# Reviewing a minibinder against an Actinoplanes YceI-like protein

The binder covers a surface made largely of loops, where exposed hydrophobic side chains lie near a group of arginines. The target is a lipid/polyisoprenoid-binding YceI-like domain-containing protein from Actinoplanes, and the binder is a 66-residue, three-helix miniprotein. All structures and binding effects here come from computation, not measurement.

Target sequence: MNTLTEISAGTYRIDAGRSVCRLVATHAFGLKPVTATMSLTGGTVTVAEDPERSIASAELDAASFTTDDPRRDSDIRGRRFLDAANHPEIGFRSTRCRRTPQGWQLSGVLAVRGGSCEVVLDLSPAERFDDGYRLVARCAVDRVAAGVRAGRGIIGRTVHIHLDLHAVPVAAPA

Starting binder: MKEAMKKVLEEVKSMSKEEREEFKNNFFDMFKEYKKMYKESPEDMSKTDLAILDFFYEFYDKYFKQ

Each design adds mutations to the running best, initially the starting binder, and is compared with it. Mutated positions always belong to the binder.

## Design 1: E19D, F27L, F55Y

Introduced into this binder, E19D, F27L and F55Y are a large predicted setback for binding. In helix 2, E19 forms salt bridges with target R149 and R152, and F27 rests on target F29. F55, in helix 3, covers target F29 and L31. The mutations shorten the acid, remove an aromatic ring and add a hydroxyl to a hydrophobic contact. No reliable pose emerges to show which matters, and the starting binder stays.

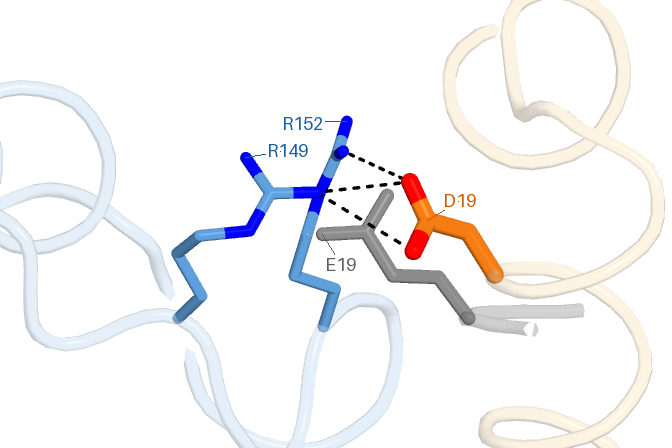
E19D near target R149 and R152, with the old side chain gray, the new one orange and target residues blue. Here and below, any dashes link polar atoms that lie close in one sampled model; the discussion ignores those that don't recur across predictions.

## Design 2: V8T, E19G, N26Q

Relative to the running best, V8T, E19G and N26Q give a predicted equivalent binder. In helix 1, T8 touches target F29 as valine does. Q26, in helix 2, keeps the contact with target I154 and adds a hydrogen bond to target R80. G19 gives up the arginine salt bridges, and binder E22 loses its hydrogen bond to the target G151 backbone. E19 therefore seems dispensable here, though gains may offset losses. Nothing is carried forward.

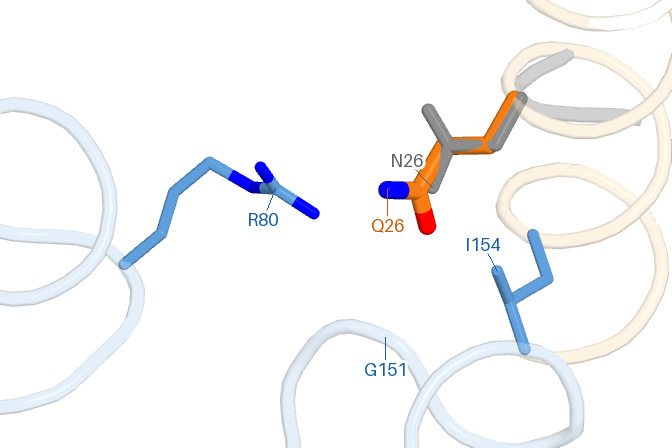
N26Q beside target R80, G151 and I154.

## Design 3: E22M, I52W, F55W

Introducing E22M, I52W and F55W sharply lowers predicted affinity, and the binder's placement becomes uncertain. Methionine cannot reproduce the salt bridge from E22, in helix 2, to target R80. In helix 3, I52 and F55 already fit against target A28, F29 and L31, so tryptophans may crowd that patch. The set is dropped.

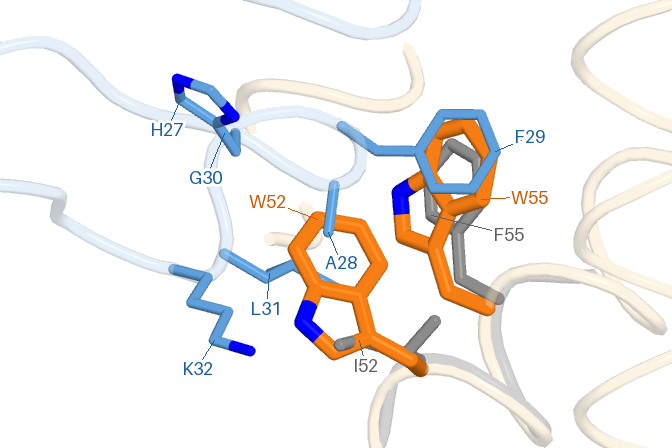
I52W and F55W laid onto the earlier design's pose, near target A28, F29 and L31.

## Design 4: E11Q, E19Q, F27Y

E11Q, E19Q and F27Y are expected to lower affinity greatly, with no dependable complex modelled. E11, in helix 1, pairs with target R152 and R157. Neutralizing it along with E19 removes the acids facing R152, while Y27 brings a hydroxyl toward target F29. Since design 2 tolerates losing E19, the other mutations or the combined loss of charge are likelier causes. The running best stands.

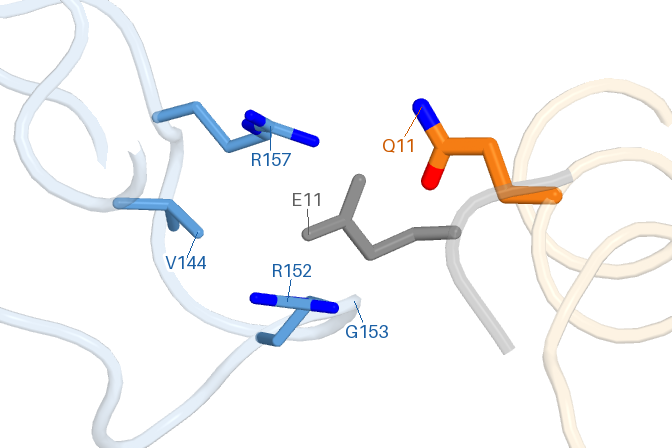
E11Q with target R152, G153 and R157.

## Design 5: S14E, F23Y, F55E

At a glance, S14E, F23Y and F55E seem to hurt predicted binding badly. S14, in helix 1, hydrogen-bonds to target R152, and F23, in helix 2, lies over target G153 and I154. An acid near R152 looks reasonable, but E55 puts charge where a ring covers target F29 and L31, which is plausibly costly. The model offers no trustworthy pose to check this, and none is kept.

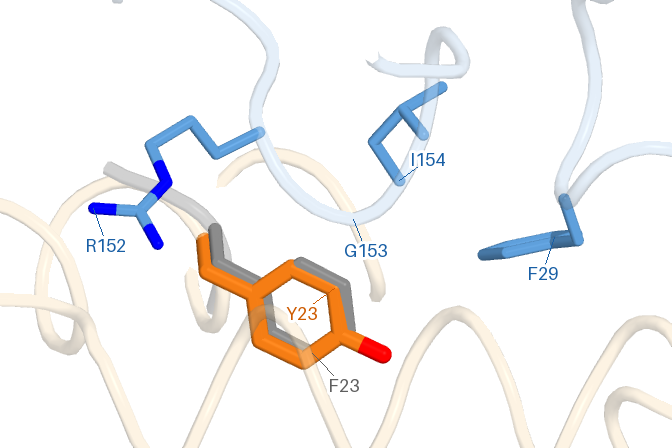
F23Y laid onto the earlier design's pose, near target F29, G153 and I154.

## Design 6: E22V, I52V, F55M

In this binder, E22V, I52V and F55M amount to a major predicted setback, leaving the binding mode unresolved. V22 has no side-chain group to engage target R80 or the G151 backbone. V52 and M55 stay hydrophobic but offer less surface to the patch around target L31. Weakening these separate regions together may be too much, and the set is discarded.

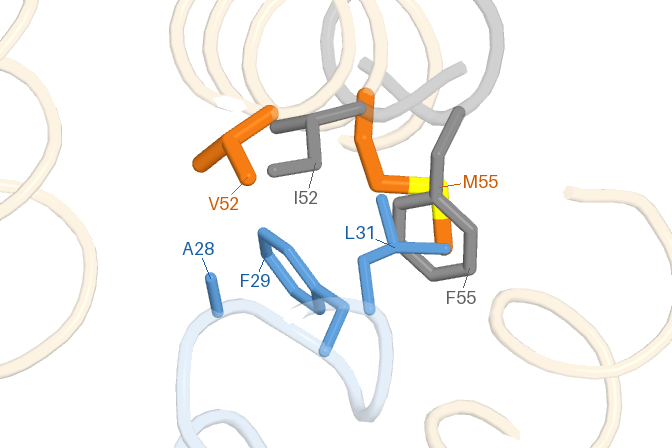
I52V and F55M against target A28, F29 and L31.

## Design 7: E19Q, F23Y, F55N

Compared with the running best, E19Q, F23Y and F55N make a far poorer predicted binder that finds no convincing pose. Q19 removes a charge facing target R149 and R152, Y23 adds polarity near target I154, and N55 replaces the ring on target F29 and L31 with a small amide. As in design 5, F23Y accompanies a polar residue at 55, so their effects cannot be separated. The starting binder remains.

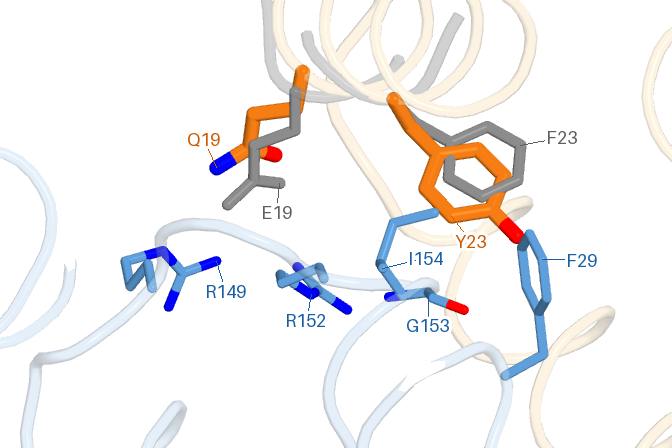
F23Y and E19Q laid onto the earlier design's pose, near target R149, R152, G153 and I154.

## Design 8: A4V, E22Y, F56Y

Introducing A4V, E22Y and F56Y lowers predicted affinity. In helix 1, V4 packs against target F29 and L31, which alanine only grazes, and Y56 in helix 3 still meets F29. Y22 trades the target R80 salt bridge and G151 hydrogen bond for a hydrogen bond to target D75 and packing on R80, F81, G151 and I154.

Binder E33 gains a salt bridge to target R71, but E11 loses target R157 and E19 loses target R149. The added packing apparently does not repay the lost charge pairs, and the mutations are left behind.

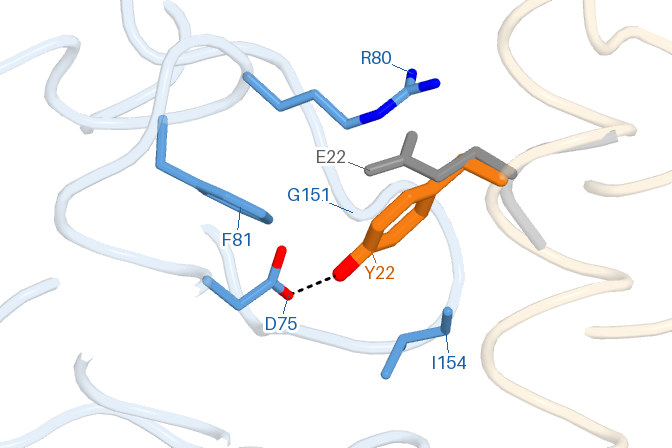
E22Y among target D75, R80, F81, G151 and I154, with the old binder laid onto the new pose.

## Design 9: S14T, N26R, F55L

S14T, N26R and F55L are expected to raise affinity. T14 preserves the hydrogen bond to target R152. Where N26 only packs on target I154, arginine also lies against target F81 and forms a salt bridge with target D75. A long chain ending in a positive charge suits hydrophobic residues bordered by an acid, making R26 a plausible, though unisolated, contributor.

L55 keeps target F29 but loses L31. Elsewhere, binder D49 pairs with target K32, and binder A4 gains contact with F29 as F27 loses it. This becomes the running best.

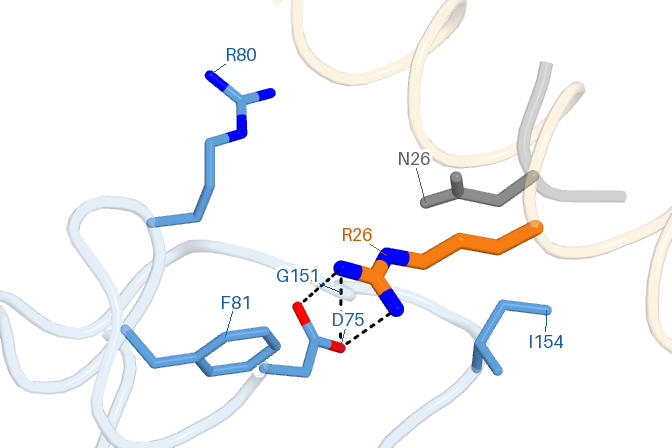
N26R with target D75, F81 and I154.

## Design 10: E11L, Y34I, F56W

A quick look at E11L, Y34I and F56W shows much weaker predicted binding, with no credible docking. L11 cannot form salt bridges with target R152 and R157, and W56 adds bulk against target F29. Y34, in helix 2, only brushes target A28 and K32, so its contacts give little reason to blame isoleucine. Design 9 stays.

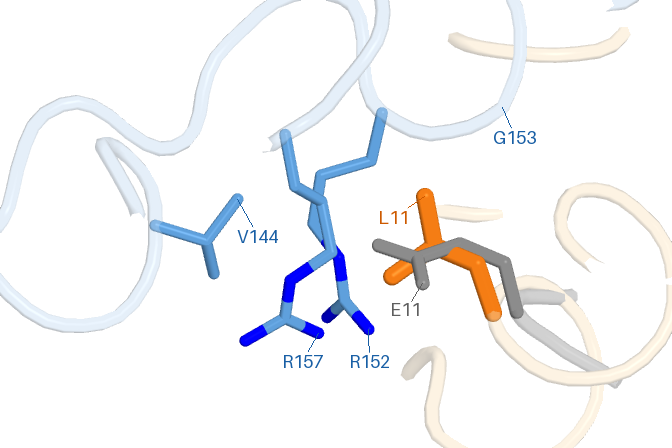
E11L laid onto the earlier design's pose, near target R152, G153 and R157.

## Design 11: M15L, R20K, F56S

Added to this binder, M15L, R20K and F56S are a predicted improvement for binding. L15, in the loop after helix 1, packs on target R152 as methionine does. Position 20, in helix 2, has no lasting target contact with either side chain. S56 largely withdraws from target F29, while binder M30 gains contact there, and E11 loses its salt bridge to target R157.

These contacts do not readily explain the gain, but they suggest that position 56 needs no aromatic ring. All three mutations are carried forward.

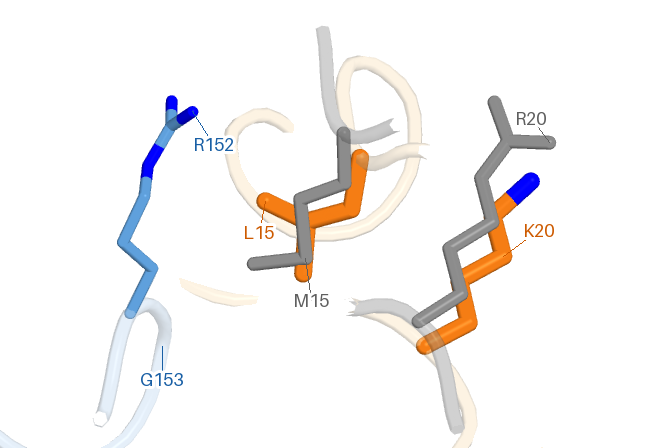
M15L and R20K with target R152 and G153.

## Design 12: M30I, T48I, L55F

Against the running best, M30I, T48I and L55F make a better predicted binder. In helix 2, I30 retains target F29 and I154 while giving up A28. In helix 3, I48 packs on target K32, whereas threonine touches L31. The restored F55 again spans target F29 and L31.

Binder F27 and I52 also gain contact with F29, while binder A4 and F59 lose it. A better hydrophobic fit around F29 may underlie the shared gain. This is the new running best.

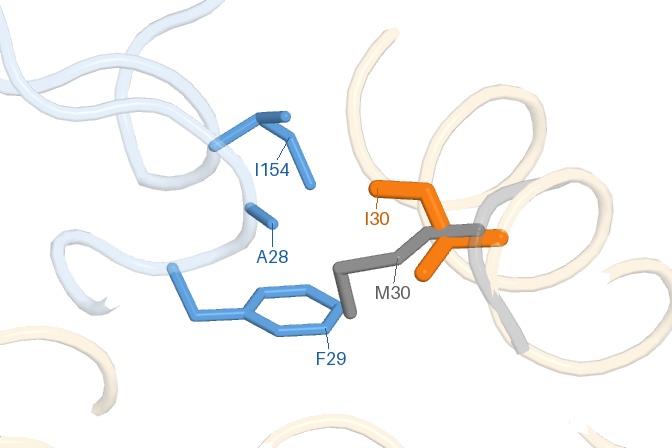
M30I beside target A28, F29 and I154.

## Design 13: F23L, F27L, I52V

Introducing F23L, F27L and I52V cuts predicted affinity steeply, and no well-defined complex results. F23 covers target G153 and I154, F27 meets target F29, and I52 now touches target A28, F29, L31 and K32. Every replacement is hydrophobic but smaller, suggesting that this interface needs volume and shape as well as nonpolar character. None is retained.

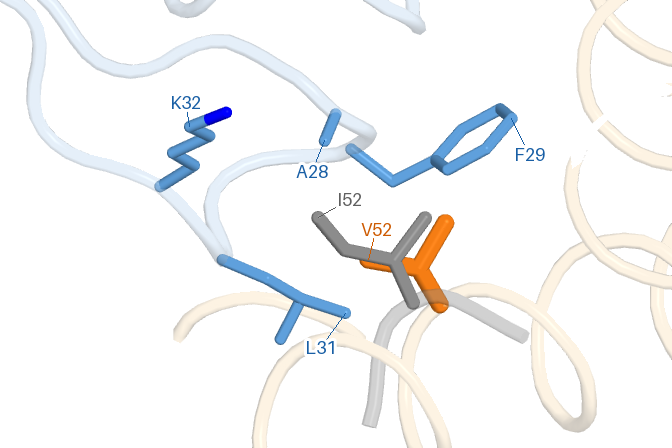
I52V against target A28, F29, L31 and K32.

## Design 14: R26I, A51M, F55M

R26I, A51M and F55M are expected to lower affinity substantially. I26 keeps target I154 but loses the D75 salt bridge and F81 packing. In helix 3, M51 reaches target L31, which alanine scarcely meets, while M55 lets go of L31 and touches only F29. Binder I30 also loses target F29, and binder D49 pairs with target K32.

The result fits a useful role for R26 and F55, without apportioning the loss between them. Design 12 stays.

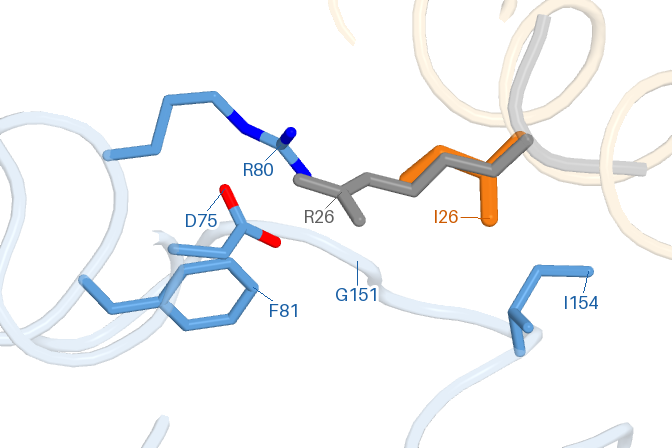
R26I with target D75, F81 and I154.

## Design 15: V8S, F23M, F55L

On a quick pass, V8S, F23M and F55L seem very damaging to predicted binding, and the pose is uncertain. Serine shrinks the hydrophobic side chain facing target F29 and G153. M23 removes the flat ring over target G153 and I154, and L55 removes the ring on F29 and L31. Leucine at 55 is tolerated in designs 9 and 11, so suspicion falls more on V8S, F23M or the combination. The running best is unchanged.

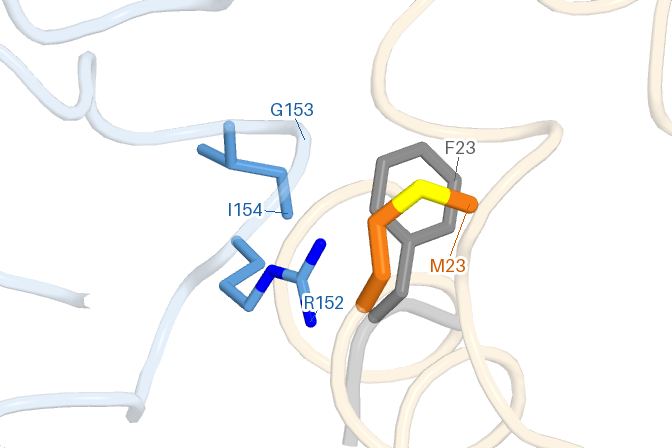
F23M near target R152, G153 and I154.

## Design 16: E11I, L15V, R26T

Placed in this binder, E11I, L15V and R26T are a predicted setback for binding. I11 still packs on target R152 and G153 without the salt bridge, and V15 still touches R152. Binder T14 and E19 also lose their polar contacts with that arginine. T26 retains target I154 but reaches neither D75 nor F81. Packing appears sufficient to hold the pose, while the missing polar contacts probably cost affinity. The set is not adopted.

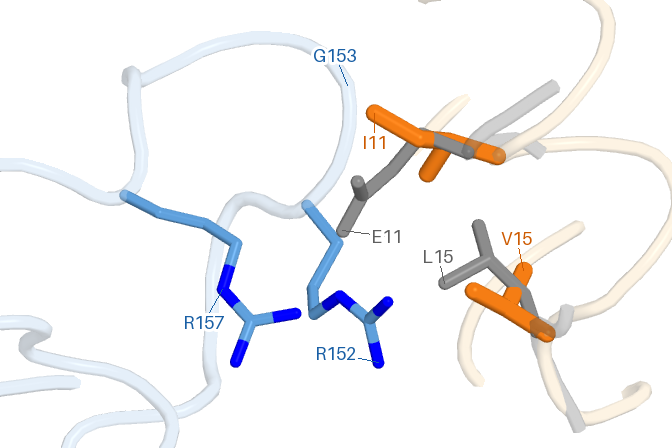
E11I and L15V near target R152, G153 and R157.

## Design 17: E11R, E19R, E22N

Relative to the running best, E11R, E19R and E22N give a far poorer predicted binder that cannot be placed reliably. The original glutamates pair with target R152, R149 and R80. Reversing the charges at 11 and 19 and neutralizing 22 probably turns attraction into repulsion along this basic surface. These mutations are dropped.

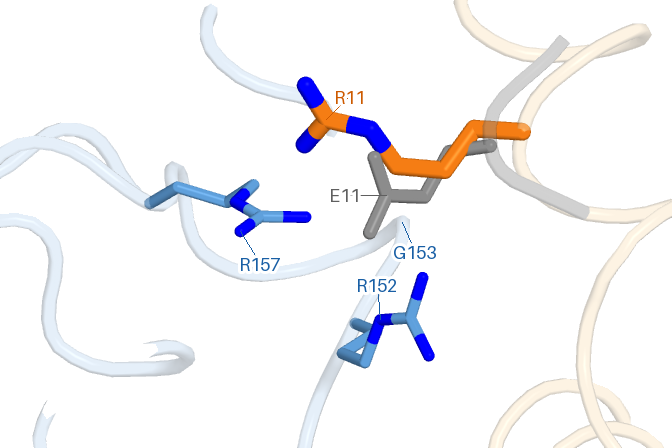
E11R laid onto the earlier design's pose, near target R152, G153 and R157.

## The resulting binder

Design 12 is the overall best, carrying S14T, M15L, R20K, N26R, M30I, T48I and F56S. It is predicted to bind far better than the starting binder, and its interface is modelled with confidence.

Final binder: MKEAMKKVLEEVKTLSKEEKEEFKNRFFDIFKEYKKMYKESPEDMSKIDLAILDFSYEFYDKYFKQ

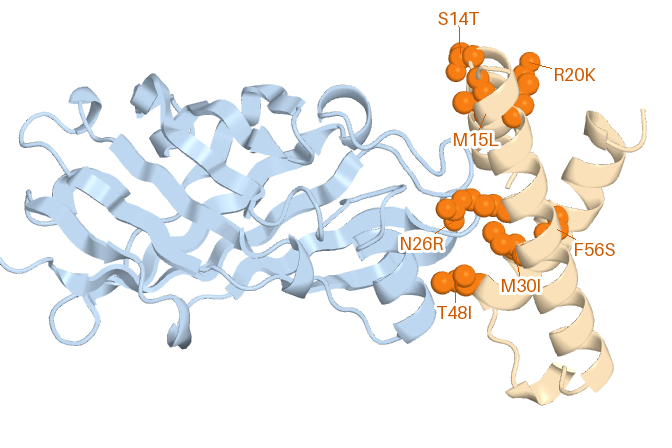
The whole final complex, with the target pale blue, the binder pale orange and side chains that differ from the start as orange spheres.

## What this target wants

The predictions favor a closely fitted hydrophobic center. Binder V8, F27, I30, I52 and F55 gather around target F29, with I52 and F55 extending to L31, while F23 covers target G153 and I154. Leucine is tolerated at 55, and a small serine suffices at 56.

Around that center, they favor complementary charge. Binder E11, E19 and E22 face target R152, R149 and R80, supported by a hydroxyl at 14 and a hydrophobic side chain at 15, although E19 can be lost in at least one setting. Arginine at 26 pairs with target D75 while packing on F81 and I154, and binder E33 pairs with target R71.

The predictions disfavor sets that put polar residues at 55, add tryptophans to helix 3, shrink several central side chains together, replace R26 with a short side chain, or strip or reverse the acids facing the arginines. Because every design changes several positions, these preferences are firmer for combinations than for any single mutation.